The antibody fragment covered a largely helical surface on small, acid-soluble spore protein I from Cohnella. That surface ran from the target's N-terminus across a helix bearing an arginine, a glutamate-rich helix and a short loop, and ended in a hydrophobic stretch.

Target sequence: MELDLRQAINQRVQGKSTDELTEIVESSIGNEEMALPGLGVLFELIWKDSTAAARKKMVETLHKQLSVH

Starting Fv: VH: QVQLQESGPGLVKPSQTLSLTCSFSGFSGSFSRIVAGWIRQPSGKGLEWLAHIFVFNRKEYNPSLKSRLTISKDTSKNQVSLKITSVTAADTAVYFCARLNNLLGVLDSWGQGTLVTVSS VL: DIQMTQSTSSLSASVGDRVTITCRASQSVSPFLNWYQQKPGKAVKLLIYWTSSLHSGVPSRFSGSGSGTDYTLTISSLQQEDFATYFCQQSYSSPFTFGQGTKLEIK

Predicted complex (target, then binder):
Amino acid sequence: MELDLRQAINQRVQGKSTDELTEIVESSIGNEEMALPGLGVLFELIWKDSTAAARKKMVETLHKQLSVH
Amino acid sequence: QVQLQESGPGLVKPSQTLSLTCSFSGFSGSFSRIVAGWIRQPSGKGLEWLAHIFVFNRKEYNPSLKSRLTISKDTSKNQVSLKITSVTAADTAVYFCARLNNLLGVLDSWGQGTLVTVSS
Amino acid sequence: DIQMTQSTSSLSASVGDRVTITCRASQSVSPFLNWYQQKPGKAVKLLIYWTSSLHSGVPSRFSGSGSGTDYTLTISSLQQEDFATYFCQQSYSSPFTFGQGTKLEIK
């Protein structure tokens, strides 16, 4: 039976403090491809509850990163 | 692929401090982001988690052993170390280091283990 | 702490057999149950994470199932290289805990 990635990630991060969530995200950066789908779910969670201004800022940051070299 | 290699003393006398080092190679990105820890296995027995060290130097220890354990990470040497004080024969085991994928909660890379014997 | 029990410590089977290894948790850990393969003198290998997700590079003859407190690892057609000890591990809550291991002996 295939596990629902969104459900599993939500369950793992439920109740975590901001500091703990920061640890989870930081440890997932640049390590294993295995973590990338989970980071995608976390980004989706952030996006869904962000203001239009916050969303614009996130995309501007992404655009800038893609323009470096 | 990431590779982990344990290094240890082989033989330690009772009451001494056991020191172990895990060297990392082949990982991508910054070593500072690696979350890692130690697991041991006494002969013919199961696996016992000992400690983990996290990104911002936060540490978790097995509560039954916490008073004797110290885990540390040296980003300049790409190493994670464990010390166990006041060893007894009960500390005789194969010691493994492993990387923790913190988001998924899995030990996705392990070393091959190093045997430590505590004997007079 | 969550106790993990593998009631069978040793299993004998022949090449080609279907083998099932069981693991029980003292409380629900669903779906955060992982399986590892251990061979003497070699690095432990992650086989299956989150009950049924096959880790990259693991042969498709390995599968996992279960929910709540009861979990199984299945090898659909045993190969000689599958001689090893198998551990379950819960990552539902800290401290992470392991089953006692099931040693699979060929023949």

The structures were computed rather than measured, and so was every effect on binding, which reflected how a structure prediction model judged the interface. Binder residues are marked HC (heavy chain) or LC (light chain), and unmarked residues belong to the target. Numbering is sequential along each chain and follows no antibody scheme. Each round compared one substitution with the baseline, the best design up to that point.

## Round 1: HC Asp108Leu

HC Asp108Leu, in CDR-H3, left the modelled interaction about as strong as before and was not kept. The aspartate had only grazed the target's Glu32 and Met34, whereas leucine rested against both. However, HC Val106 lost its contact with Met34, and HC Asn102 its backbone hydrogen bond to Arg12, so gains and losses may have cancelled.

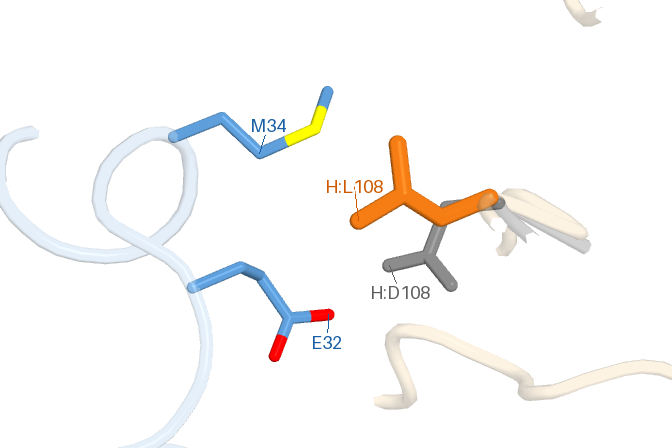
HC Asp108Leu, with the old side chain in gray, the new one in orange and target Glu32 and Met34 in blue. Only one of the repeated predictions is pictured each time, with dashes for its possible hydrogen bonds; the text goes by what most predictions agree on, which may be fewer bonds.

## Round 2: HC Arg33Met

With HC Arg33Met in CDR-H1, the modelled interaction got weaker, and the baseline stood. Arginine had lain against Glu26 and Ile29, forming both a salt bridge with Glu26 and a hydrogen bond to its backbone. Methionine, long but uncharged, kept only the packing against Glu26, and HC Val55 lost touch with that residue. The missing polar bonds were the likely cost.

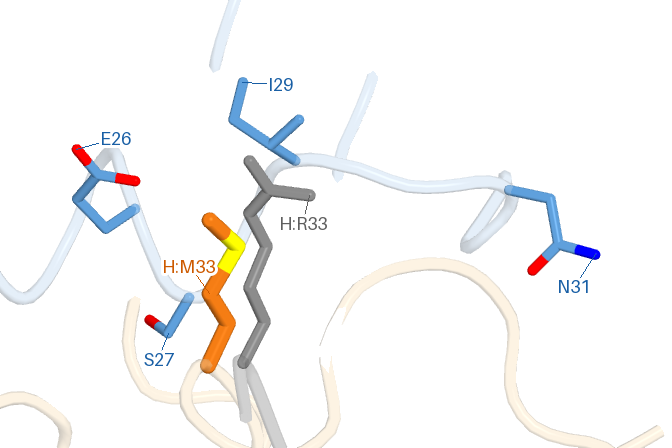
HC Arg33Met beside target Glu26, Ser27, Ile29 and Asn31.

## Round 3: LC Pro31Glu

LC Pro31Glu, in CDR-L1, weakened the modelled interaction and was dropped. Both side chains touched the target's Leu3. Elsewhere, LC Phe32 came away from Gln11, while HC Asn101 and HC Asp108 gained contact with Met34. A flexible, charged glutamate was plausibly a poorer neighbour for leucine than the rigid, nonpolar proline.

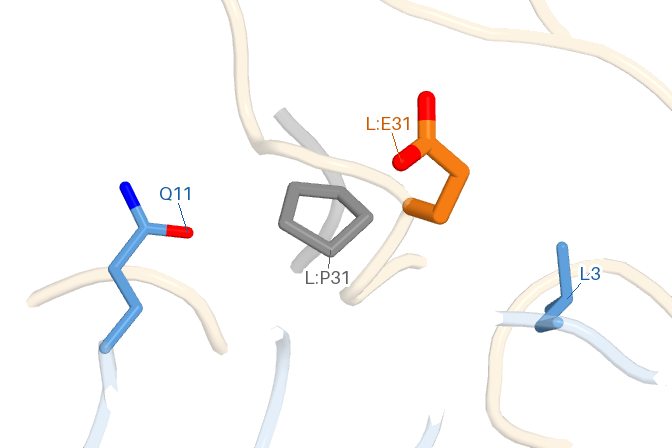
LC Pro31Glu with target Leu3 and Gln11.

## Round 4: HC Leu103Tyr

The modelled interaction got weaker with HC Leu103Tyr in CDR-H3, so leucine stayed. It had nestled among Ile9, Ile24 and Gly38, and tyrosine retained only the last two. Its backbone hydrogen bond to Arg12 survived, while a second one passed from HC Asn102 to HC Leu104. This hydrophobic site probably suited a branched aliphatic side chain better than a larger ring with a polar tip.

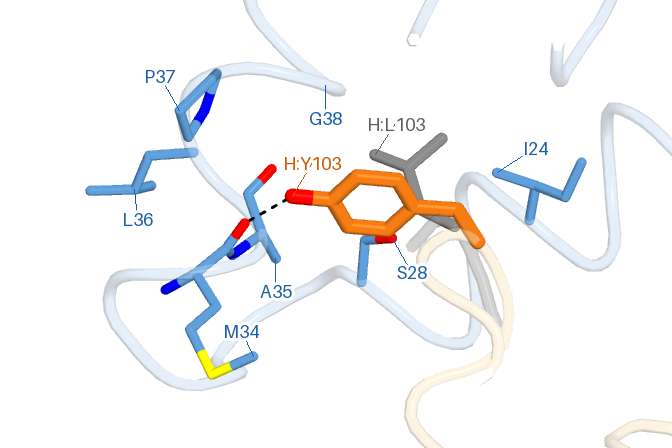
HC Leu103Tyr among target residues including Ile24, Ser28, Met34 and Gly38.

## Round 5: LC Ser52Thr

LC Ser52Thr, in CDR-L2, made no appreciable difference to the modelled interaction, and the baseline was retained. Serine had no consistent partner, while threonine, larger by a methyl group, reached the target's Met1. Chain ends are often mobile, which may be why that contact counted for little.

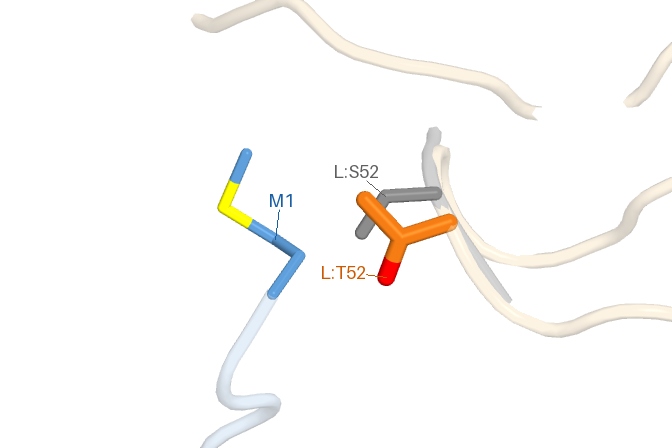
LC Ser52Thr next to target Met1.

## Round 6: HC Val55Phe

After HC Val55Phe in CDR-H2, the modelled interaction held steady, and valine remained. Valine had touched Glu26 and Ser27, whereas phenylalanine touched Glu23 and Glu26. HC Phe54 also met Glu23, and HC Arg99 gained a hydrogen bond to Asn31. The ring seemed to be accommodated, but the added contacts brought no predicted advantage.

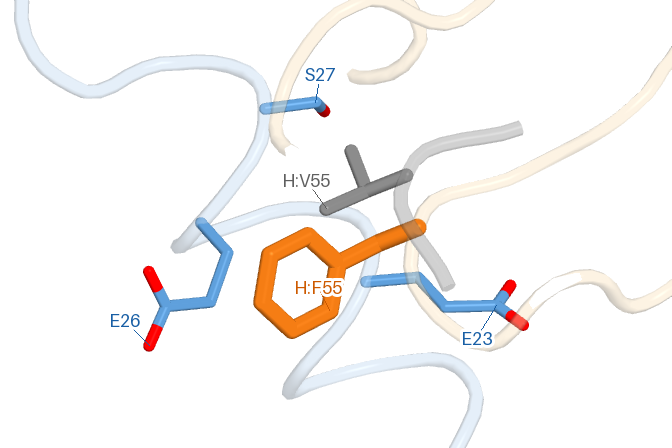
HC Val55Phe alongside target Glu23, Glu26 and Ser27.

## Round 7: HC Asn102His

HC Asn102His, in CDR-H3, made the modelled interaction stronger and gave a new baseline. Asparagine had contributed a backbone hydrogen bond to Arg12. Histidine instead lay against Glu23 and Ile24, and the adjacent HC Leu103 reached Leu42. An imidazole ring is flat yet polar, which may have suited a spot where acidic and hydrophobic side chains met.

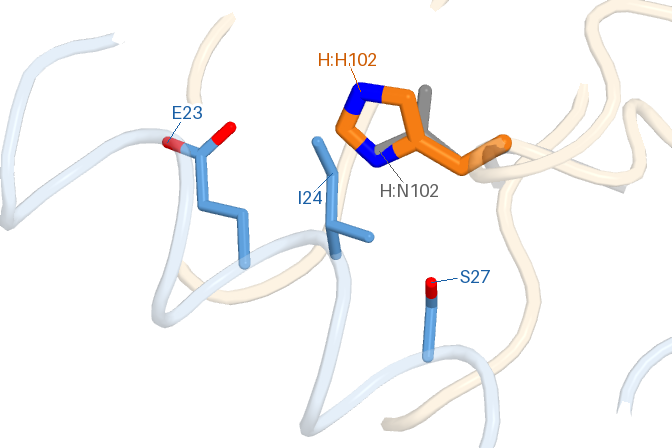
HC Asn102His with target Glu23, Ile24 and Ser27.

## Round 8: HC Gly105Asn

With HC Gly105Asn, also in CDR-H3, the modelled interaction got stronger, and the substitution was carried forward. Glycine had scarcely reached Arg12, but asparagine settled against it, and HC Leu103 picked up Leu39. In exchange, LC Phe32 lost Ala8, LC Trp50 lost Leu5, and LC Ser91 lost its backbone hydrogen bond to Arg12. Filling the space beside the arginine apparently outweighed those losses.

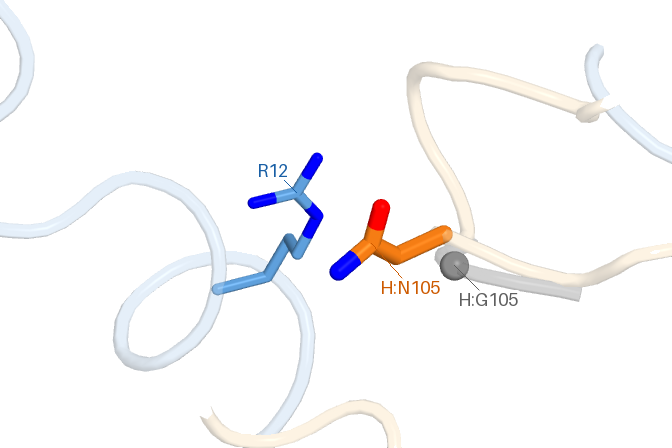
HC Gly105Asn beside target Arg12.

## Round 9: LC Ser53Thr

The modelled interaction was essentially unchanged by LC Ser53Thr in CDR-L2, which was set aside. Serine and threonine alike only brushed the target's Leu3, so the extra methyl group seemed to find nothing to engage.

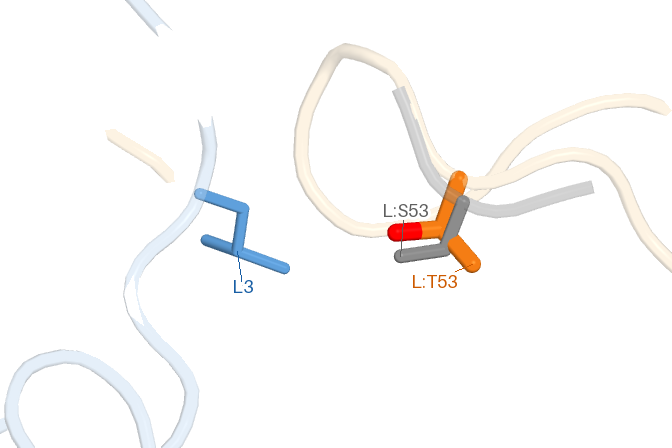
LC Ser53Thr near target Leu3.

## Round 10: HC Asn105Asp

HC Asn105Asp weakened the modelled interaction, so the baseline kept its asparagine in CDR-H3. Aspartate preserved the packing against Arg12 and added a salt bridge to it, so the contacts did not explain the result. One possibility is that drawing a charged group out of water cost more than the ion pair repaid.

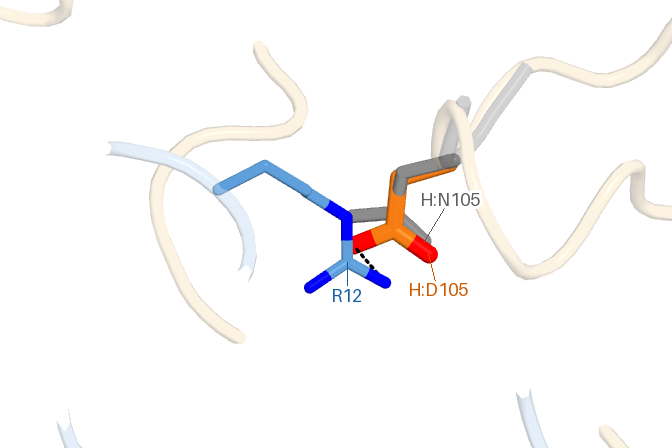
HC Asn105Asp with target Arg12.

## Round 11: HC Val106Trp

HC Val106Trp, in CDR-H3, gave a weaker modelled interaction and was discarded. Tryptophan touched Met34 just as valine had, and LC Trp50 regained Leu5. But LC His55 parted from Met34, HC Arg99 stopped packing against Glu32, and LC Ser30 lost its backbone hydrogen bond to Gln11. Such scattered losses suggested that the bulky indole had shifted the fit of both chains.

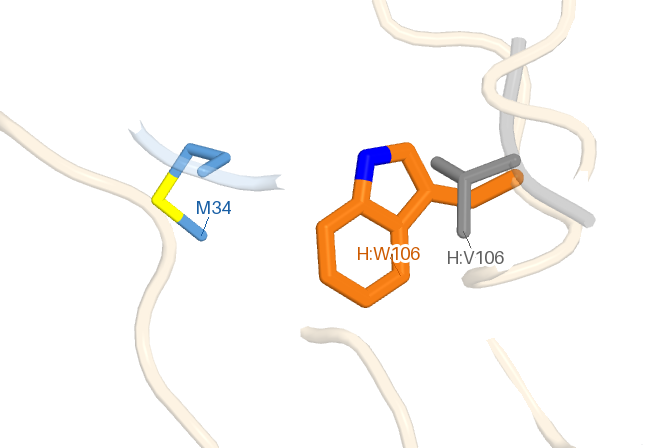
HC Val106Trp next to target Met34.

## Round 12: HC Arg33Lys

With HC Arg33Lys, the modelled interaction stayed about level, and arginine was retained. Lysine kept the salt bridge with Glu26 but gave up the backbone hydrogen bond and the packing against Glu26 and Ile29. Set beside the methionine result, this pointed to positive charge as the feature that mattered at this CDR-H1 position.

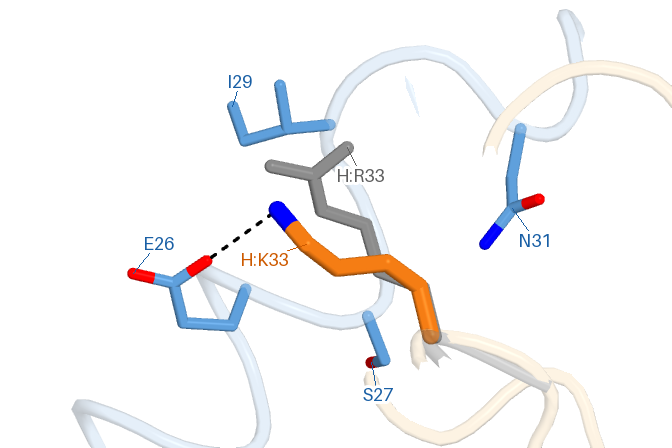
HC Arg33Lys with target Glu26, Ser27, Ile29 and Asn31.

## Round 13: HC Ser28Pro

HC Ser28Pro, in CDR-H1, neither strengthened nor weakened the modelled interaction noticeably and was not adopted. Serine had bonded to the backbone of Gly30 and Asn31 in the starting design, but in this baseline it only skimmed Gly30 and Glu32. Proline leaned on Asn31 and Glu32, a gain perhaps offset as HC Phe56 lost its packing with Glu23 and HC Arg99 with Glu32.

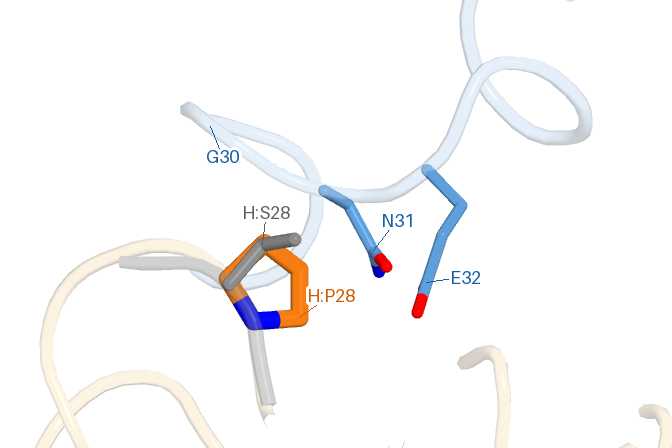
HC Ser28Pro near target Gly30, Asn31 and Glu32.

## Round 14: HC Ser28Asn

The modelled interaction was much the same with HC Ser28Asn, and the baseline stood. Where serine had made only glancing contact, asparagine formed a hydrogen bond to the backbone of Asn31. Such a bond may merely replace one with water, and neither variant suggested that much depended on this position.

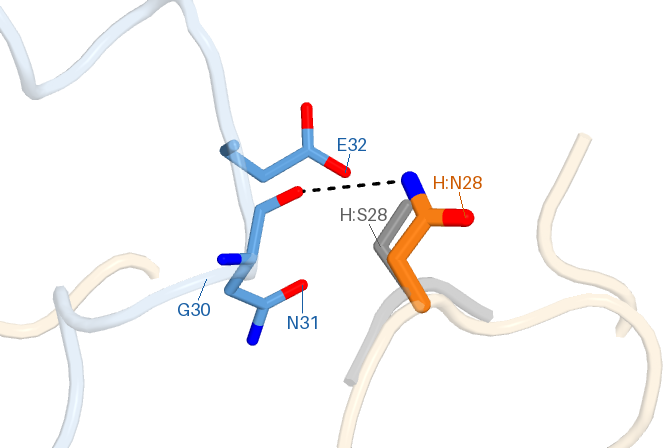
HC Ser28Asn beside target Gly30, Asn31 and Glu32.

## Round 15: HC Arg33Trp

HC Arg33Trp made the modelled interaction weaker and was rejected. Tryptophan kept the contact with Ile29 but lost all of arginine's links to Glu26, and a hydrogen bond from HC Ser28 to the backbone of Gly30 did not make up for them. Both uncharged replacements had now fared worse while lysine had held level, supporting the inference that the salt bridge mattered most.

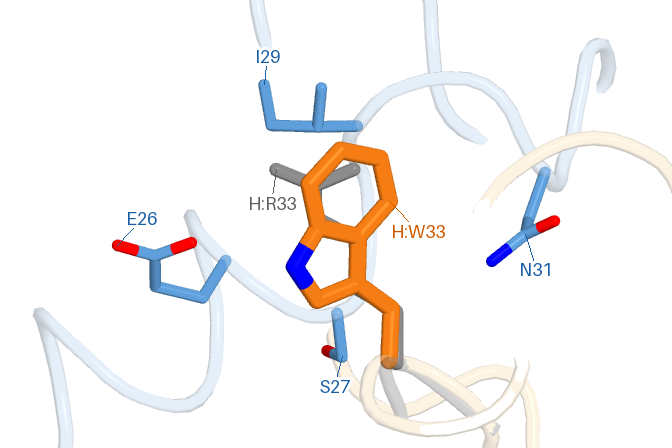
HC Arg33Trp alongside target Glu26, Ser27, Ile29 and Asn31.

## Round 16: HC Asp108Thr

The modelled interaction got stronger with HC Asp108Thr, which entered the baseline. Aspartate had hardly touched Met34, whereas threonine lay against both Met34 and Glu32 and hydrogen-bonded to the latter. HC Asn101 also gained a hydrogen bond to Glu32, although HC Leu103 lost Leu39 and HC Val106 lost Met34.

Leucine at this CDR-H3 position had likewise removed a negative charge and reached both residues, without benefit. The hydrogen bonds were therefore the likelier explanation, though the two substitutions were tested on different baselines.

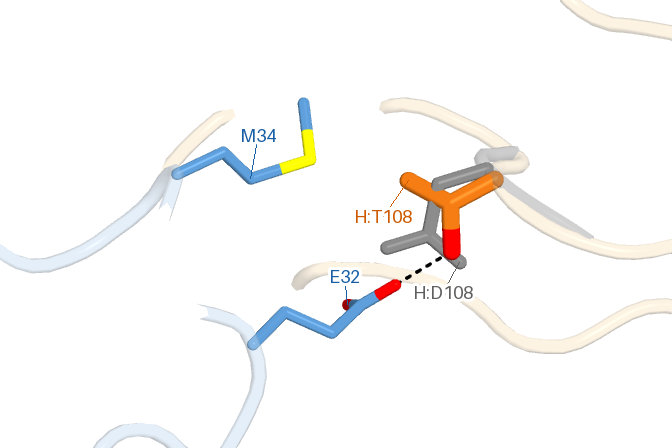
HC Asp108Thr with target Glu32 and Met34.

## Round 17: LC Ser30Arg

LC Ser30Arg, in CDR-L1, left the modelled interaction about where it was, so serine stayed. Both residues hydrogen-bonded to Gln11 through the backbone, a contact that needs no particular side chain, and arginine found no additional partner.

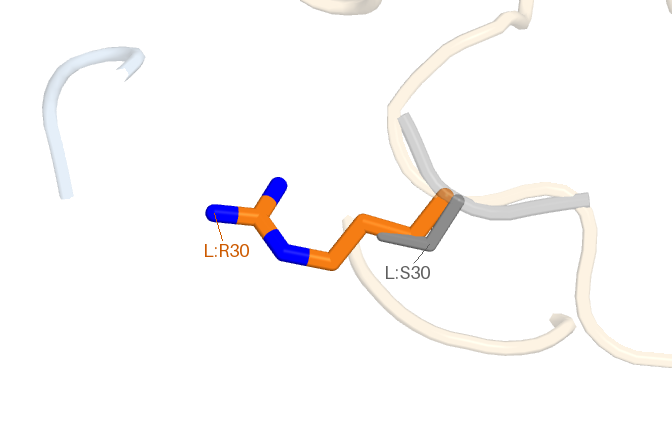
LC Ser30Arg, with no target residue near enough to be drawn.

## What the predictions favored

The best design overall carried HC Asn102His, HC Gly105Asn and HC Asp108Thr, all in CDR-H3. Its modelled interaction was far stronger than that of the starting design, and its interface was predicted with confidence.

Final Fv: VH: QVQLQESGPGLVKPSQTLSLTCSFSGFSGSFSRIVAGWIRQPSGKGLEWLAHIFVFNRKEYNPSLKSRLTISKDTSKNQVSLKITSVTAADTAVYFCARLNHLLNVLTSWGQGTLVTVSS VL: DIQMTQSTSSLSASVGDRVTITCRASQSVSPFLNWYQQKPGKAVKLLIYWTSSLHSGVPSRFSGSGSGTDYTLTISSLQQEDFATYFCQQSYSSPFTFGQGTKLEIK

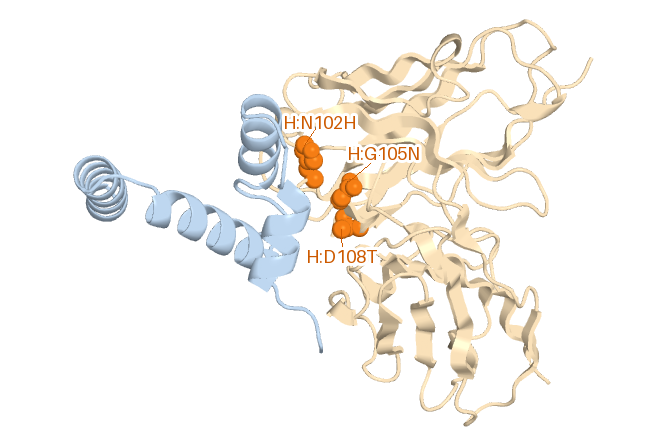
The whole final complex, with the target in pale blue, the binder in pale orange and side chains that differ from the start as orange spheres.

Against this target, the predictions favored a closely fitted CDR-H3: histidine at HC 102 against Glu23 and Ile24, leucine at HC 103 among Ile9, Ile24 and Gly38, a neutral amide at HC 105 beside Arg12, and a small hydrogen-bonding side chain, threonine, at HC 108 by Glu32 and Met34. They also favored a positive charge at HC 33, arginine or lysine, to pair with Glu26.

Other contacts came from positions that were never varied, so their preferences remained untested. HC Arg58 formed salt bridges with Glu20 and Glu23, the aromatic LC Phe32 and LC Trp50 covered the helix bearing Arg12, and HC Leu104, LC Tyr49 and LC His55 surrounded Met34.

The predictions disfavored uncharged replacements at HC 33, large aromatic rings at HC 103 and HC 106, and acidic side chains at LC 31 and HC 105, even though the last formed a salt bridge. Substitutions at HC 28, HC 55, LC 30, LC 52 and LC 53 made little difference, although several added contacts. A new contact was thus a poor guide on its own, and had to be weighed against the chemistry of the site and whatever was lost elsewhere.